Q: The target is a DUF3592 domain-containing protein from Flavobacterium: MTGVLYLMGLKSWNNRLKEIAFIKQDFGITKGIVTKKKTYKGHSVSLQYFVEGIFYEGKDGFDKKYQNDFEEGDSITIKYSRIKPELIINQFNTNY

The starting design is an 81-residue minibinder: MSLKEKAKEYAKNFSPSARDIALRAIEFVAELADDERRFAKMLIYSLRAAINYLKDHSSSPEAQQTIRELKNLIEFVKKNQ

This is the structural model for those sequences.
């Protein structure tokens, strides 16, 4: 059990790192609307955004030092992959 | 008539660009929302996202008309929820 959870955790981290690298290769900048902010047992944000006629929902983390800098309904800046626009990094996720 | 159907009816005579965006927003949110309250909230957020994009990427008269029509749909949704 512990070994399986450990390996699943490593796969998840590796996938996110690949996604971030993928976004950085070729990205656009737009504003998304915060649909949900989670500060309990983690720091995550869900957003809706619109790019070239298509609506997306995306999720990302954020640095806890910014946890009071935005709220649900706010418009915040995101980078999105031009290749796979579901992949995003928001302005409050500064560790990448 | 559901809020989804009311919103579609309201947008039917929008300019072509605004109508396309409005219908896309409605169908997008319909796949995500579990009830009419959540549908209304998510639709307003989606329309604001489209308005933000249009403001950032165009100053054309067509874009400005689209922004006005999408804002009108937001107000319609607020009044009819």

Where do they meet?

A: Binder helices 2 and 3 lie against target strands and loops, including hydrophobic Ile33, Phe50 and Phe55 and polar Gln48, Glu72 and Ser75. All structures and binding effects here are computed, not measured.

Q: Each step mutates the best design so far, called the reference. What does Tyr53→Asn do?

A: The predicted effect is strongly negative. Binder Tyr53, in helix 3, rests against target Phe50, Val51 and Glu52 and hydrogen-bonds to the Glu52 backbone. Asparagine, probably too short to do likewise, leaves no reliable predicted complex.

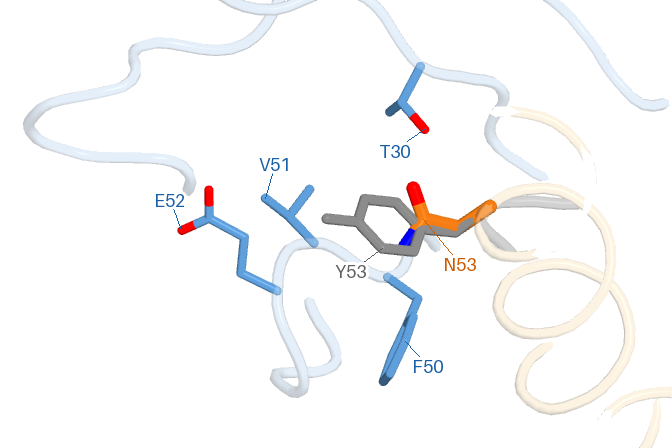
Tyr53→Asn overlaid on the reference pose, with the old side chain gray, the new one orange and target Thr30, Phe50, Val51 and Glu52 blue. Each close-up shows one of several predicted models, with close polar atoms joined by dashes; some don't hold up in repeat predictions, and the text doesn't count them.

Q: And Ala50→Pro with Asn52→Asp?

A: The pair ranks far worse, with no dependable pose. Binder Ala50 touches target Phe50 and Phe55, while binder Asn52 hydrogen-bonds to target Ser75. Proline may disrupt helix 3, though neither mutation is isolated.

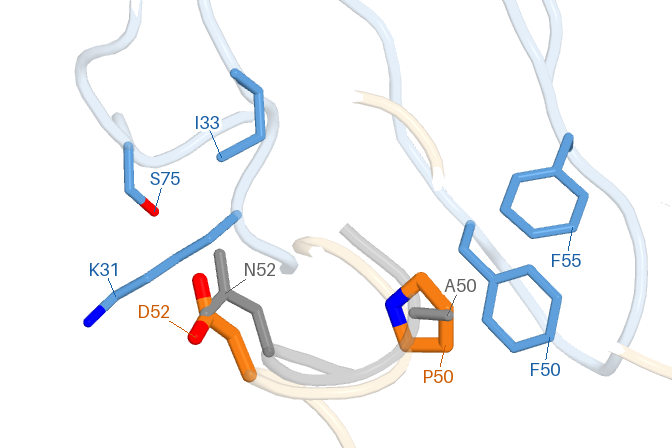
Ala50→Pro and Asn52→Asp overlaid near target Ile33, Phe50, Phe55 and Ser75.

Q: What about Leu32→Gln, in helix 2?

A: By the model, it is much less likely to bind. Leucine only grazes target Gln48 and Glu57, yet glutamine leaves the binder's placement uncertain. The contacts don't explain this; perhaps leucine supports the binder's fold.

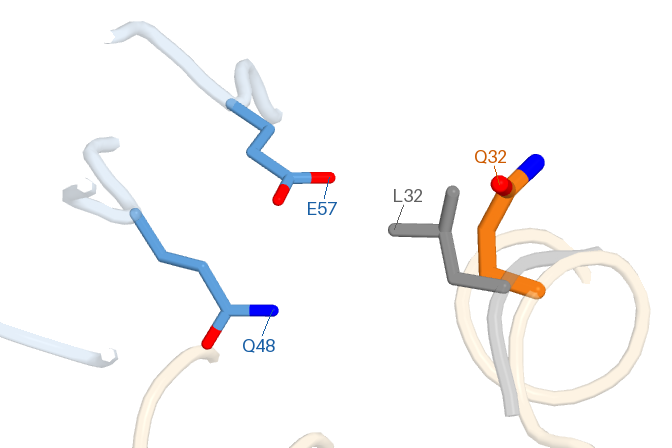
Leu32→Gln overlaid near target Gln48 and Glu57.

Q: How does Leu32→Gly with Tyr45→Met fare?

A: It ranks much worse and lacks a convincing pose. Binder Tyr45 lies against target Ile33, Thr35 and Gly73. Losing that ring could hurt, as could a flexible glycine in helix 2.

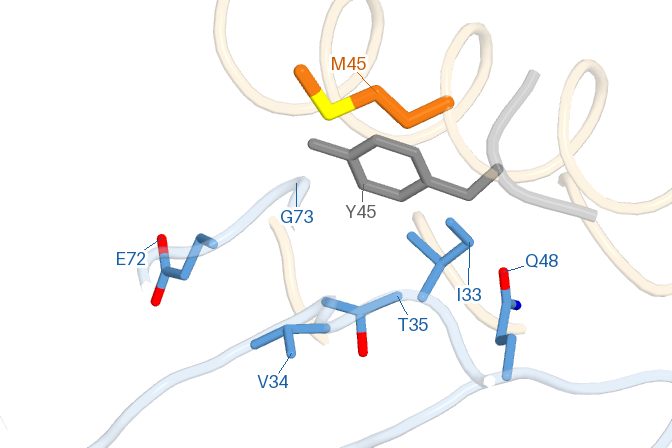
Tyr45→Met beside target Ile33, Thr35, Glu72 and Gly73.

Q: What happens with Asn52→Leu?

A: The predicted effect is positive, and this becomes the reference. The hydrogen bond to target Ser75 gives way to contact with target Ile33, and binder Tyr45 gains a hydrogen bond to target Glu72. Leucine plausibly suits the nonpolar isoleucine surface better than an amide does.

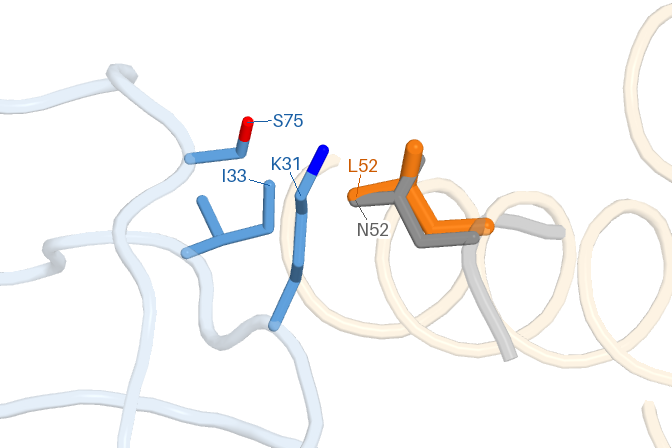
Asn52→Leu beside target Lys31, Ile33 and Ser75.

Q: And Tyr53→Phe?

A: It ranks far worse, and the model cannot place it reliably. Phenylalanine keeps the ring that meets target Phe50 but lacks the hydroxyl, suggesting that the hydrogen bond to the target's Glu52 backbone matters.

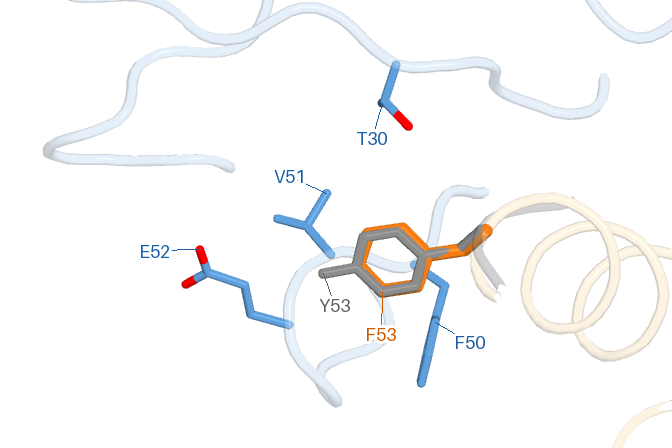
Tyr53→Phe overlaid near target Phe50, Val51 and Glu52.

Q: What of Ala25→Arg with Ala49→Leu?

A: The predicted effect is very negative, with no trustworthy pose. Binder Ala25 sits against target Phe55, and binder Ala49 against target Tyr49. Either larger side chain could crowd this close approach.

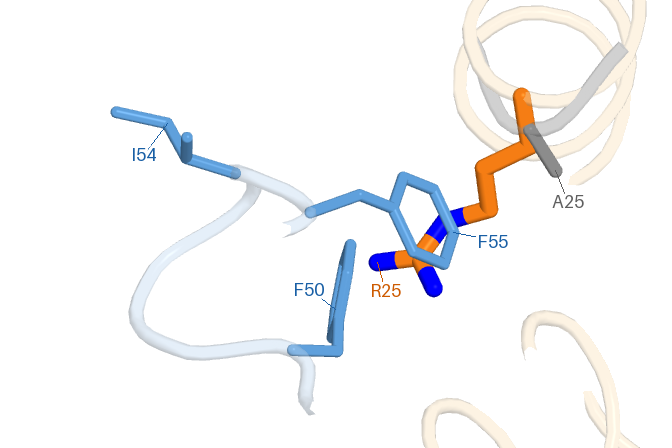
Ala25→Arg overlaid near target Phe50, Ile54 and Phe55.

Q: Suppose Phe28→Ala comes with Leu52→Gln?

A: Binding becomes far less likely, by the model, and the pose is uncertain. Binder Phe28 covers target Gln48, Phe55, Tyr56 and Glu57, and binder Leu52 touches target Ile33. Both mutations remove hydrophobic surface, so either may be responsible.

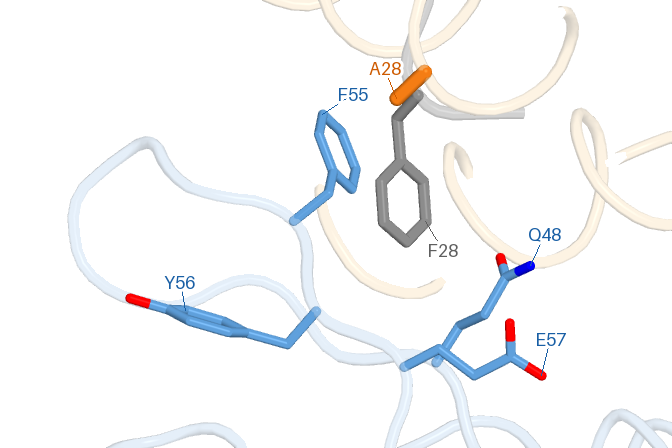
Phe28→Ala overlaid near target Gln48, Phe55, Tyr56 and Glu57.

Q: How about Tyr53→Ile?

A: That ranks much worse, and no clear arrangement emerges. Although hydrophobic, isoleucine offers neither a flat ring for target Phe50 nor a hydroxyl for the nearby loop, which may be why.

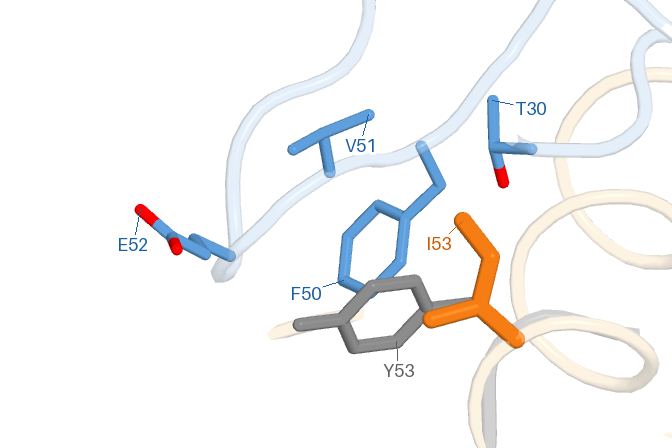
Tyr53→Ile overlaid near target Phe50, Val51 and Glu52.

Q: What does Ala49→Ile do?

A: Its predicted effect is strongly negative. Alanine touches only target Tyr49, whereas isoleucine also reaches Lys31, Gly32, Ile33 and Phe55. However, the binder shifts: its Tyr45 loses both packing and hydrogen bonding with target Glu72, and its Tyr53 leaves target Val51. The added bulk seems to displace more useful contacts.

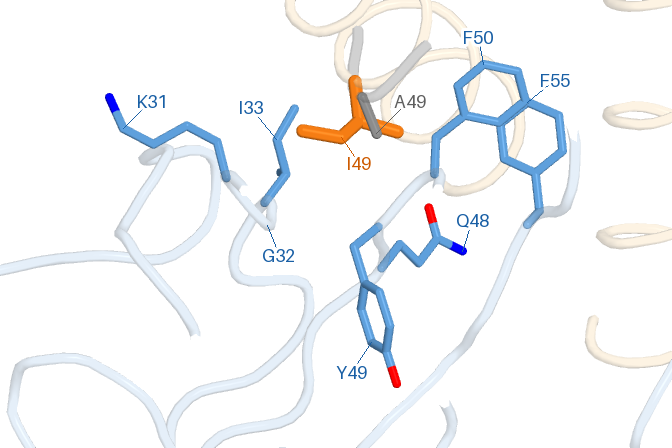
Ala49→Ile beside target Lys31, Gly32, Ile33, Tyr49 and Phe55.

Q: And Leu32→Ile?

A: It ranks about the same, so the reference keeps leucine. Both side chains merely brush target Gln48 and Glu57. Set against glutamine's result, this suggests that hydrophobic character is what counts here.

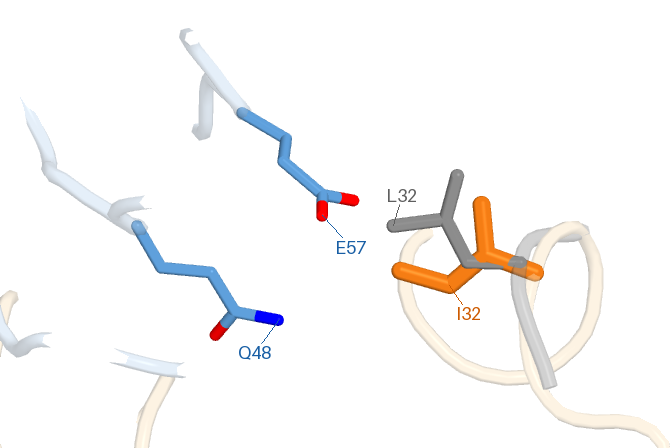
Leu32→Ile beside target Gln48 and Glu57.

Q: What comes of Phe28→Glu with Arg48→Gly?

A: The design is much less likely to bind, by the model, and has no settled pose. Glutamate replaces the ring on target Phe55 with a charge near target Glu57. Glycine removes an arginine that lies on target Ile33 and hydrogen-bonds to the Gly73 backbone. Either could be costly.

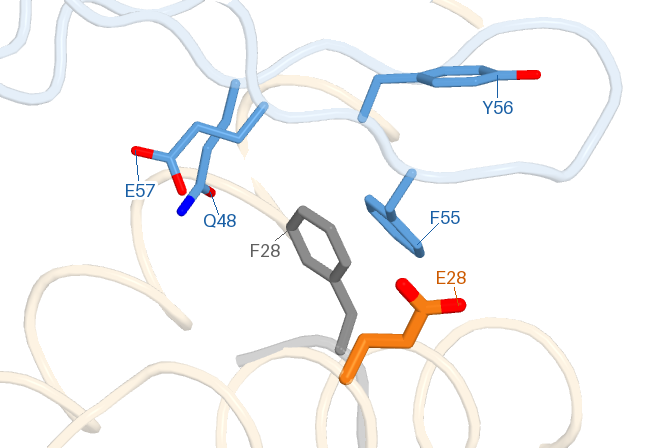
Phe28→Glu overlaid near target Gln48, Phe55, Tyr56 and Glu57.

Q: And Phe28→Met with Tyr53→Val?

A: Together they rank far worse, without a reliable placement. The binder rings facing target Phe55 and Phe50 both disappear. Earlier steps suggest that losing Tyr53 would suffice, so methionine's own effect is unknown.

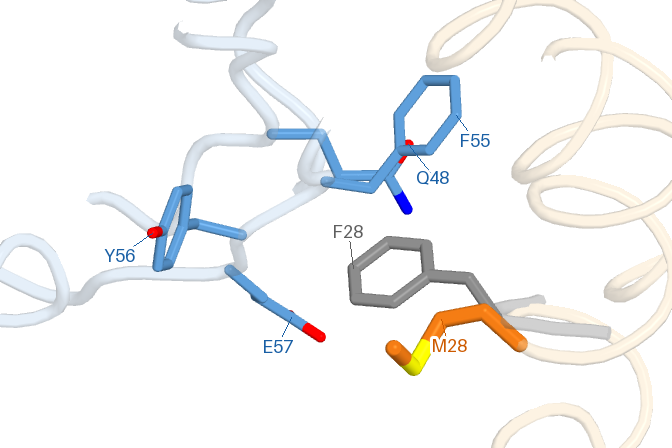
Phe28→Met overlaid near target Gln48, Phe55, Tyr56 and Glu57.

Q: What about Arg37→Glu with Asn72→Asp?

A: The predicted effect is sharply negative, and the pose becomes doubtful. These binder residues, in helices 3 and 4, have no consistent contact with the target, so the interface offers no explanation.

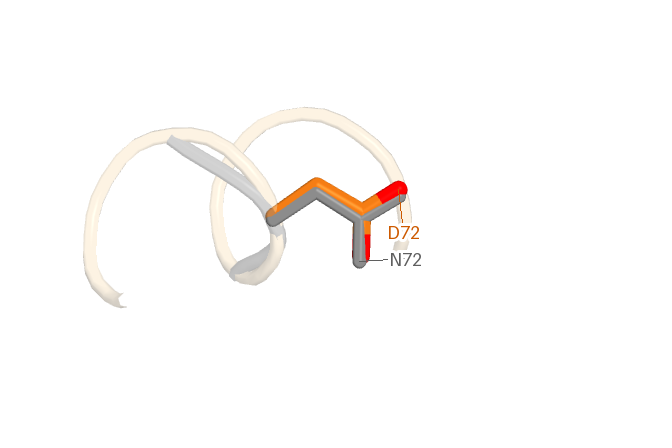
Asn72→Asp overlaid on the reference pose, with no target residue close enough to draw.

Q: How does Tyr53→Glu fare?

A: By the model, it is far less likely to bind, and no dependable complex appears. Glutamate gives up tyrosine's ring and hydroxyl, and its negative charge probably sits poorly beside the target's nonpolar Phe50 and acidic Glu52.

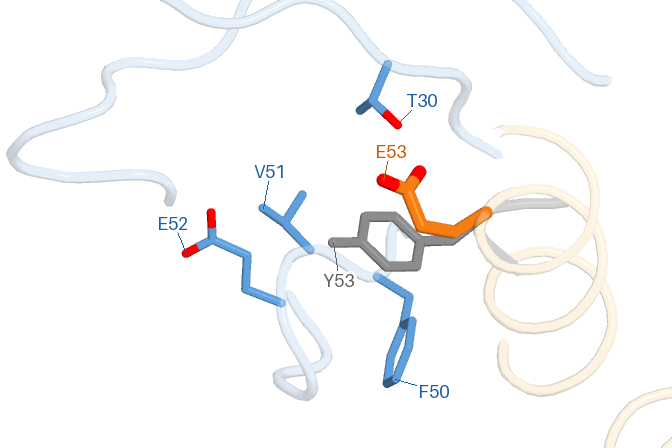
Tyr53→Glu overlaid near target Phe50, Val51 and Glu52.

Q: And Ala50→Ile?

A: It ranks much worse, with its placement unresolved. The binder's alanine tucks against target Phe50 and Phe55, where there may be no room for a branched side chain.

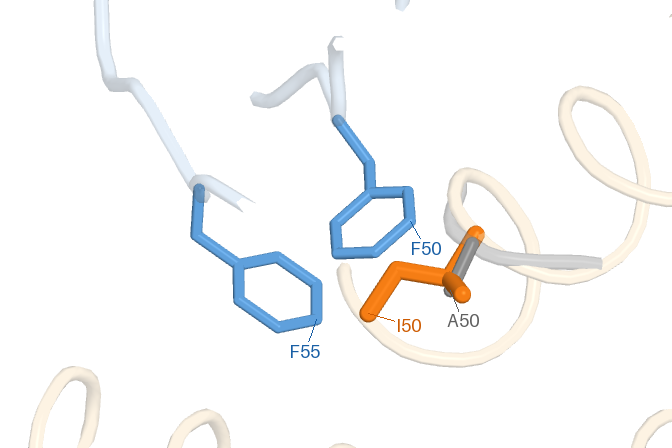
Ala50→Ile overlaid near target Phe50 and Phe55.

Q: What about Lys55→Glu with Pro61→Glu?

A: This pair ranks better and is carried forward. These binder positions, in helices 3 and 4, make no lasting target contact before or after, so contacts don't explain the gain. Altered charge or helix stability might contribute, but neither mutation can be credited alone.

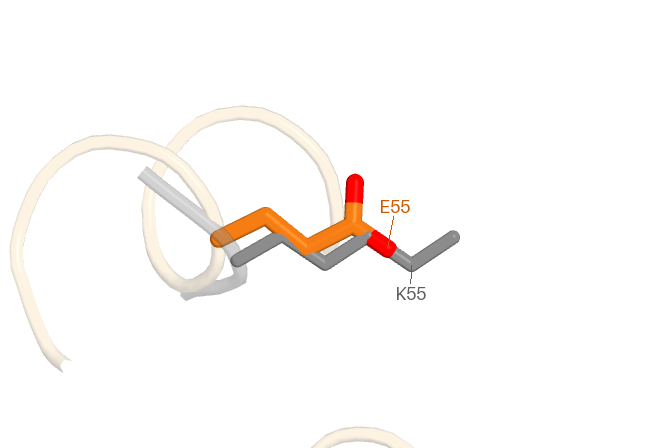
Lys55→Glu, with no target residue close enough to draw.

Q: What does Phe28→Tyr do?

A: The predicted effect is about neutral, and the reference keeps phenylalanine. That ring now meets target Gln48, Phe55 and Tyr56, while tyrosine retains only Phe55. Elsewhere, binder Leu52 picks up target Lys31 and binder Ile21 leaves target Phe55. An aromatic ring on Phe55 may be enough here.

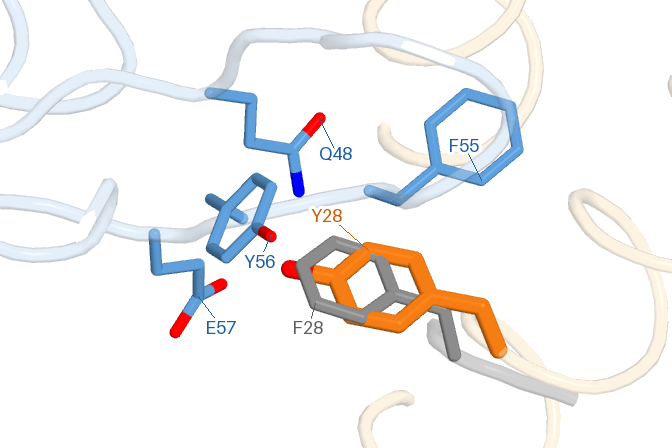
Phe28→Tyr beside target Gln48, Phe55, Tyr56 and Glu57.

Q: Which design is best overall?

A: The one carrying Asn52→Leu, Lys55→Glu and Pro61→Glu. It ranks far better than the start, and its interface is confidently predicted. Its sequence is: MSLKEKAKEYAKNFSPSARDIALRAIEFVAELADDERRFAKMLIYSLRAAILYLEDHSSSEEAQQTIRELKNLIEFVKKNQ

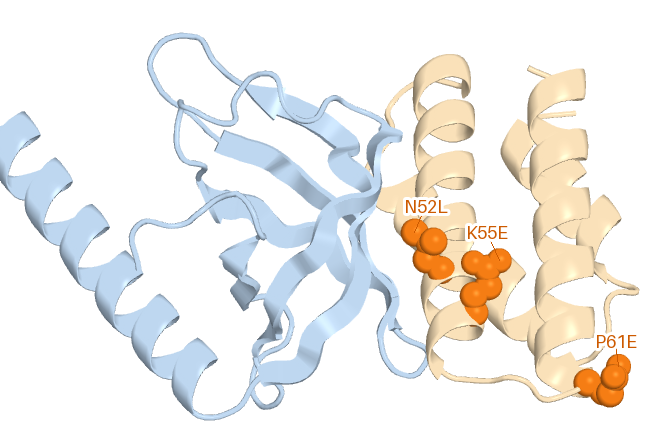
The whole final complex, with the target pale blue, the binder pale orange and the side chains that differ from the start as orange spheres.

Q: What does this target want from a binder?

A: The predictions favor a close, largely nonpolar fit over target Phe50, Phe55 and Ile33. On the binder, that means an aromatic ring at 28, leucine at 52 and small alanines at 49, 50 and possibly 25. Position 53 appears to need tyrosine itself, with both ring and hydroxyl, while 32 accepts leucine or isoleucine.

Polar contacts surround this patch. Binder Lys41 forms a salt bridge with target Glu72, and binder Tyr45 hydrogen-bonds to that same residue. Binder Ser46 bonds to target Gln48, and binder Arg24 and Arg48 to the target backbone at Gly53 and Gly73. None of these binder residues is mutated alone, so their individual worth is unknown.

The predictions disfavor replacing binder Tyr53, adding bulk at 49 or 50, and putting a polar side chain at 32. Positions away from the interface also deserve care, since mutations there can move the ranking either way.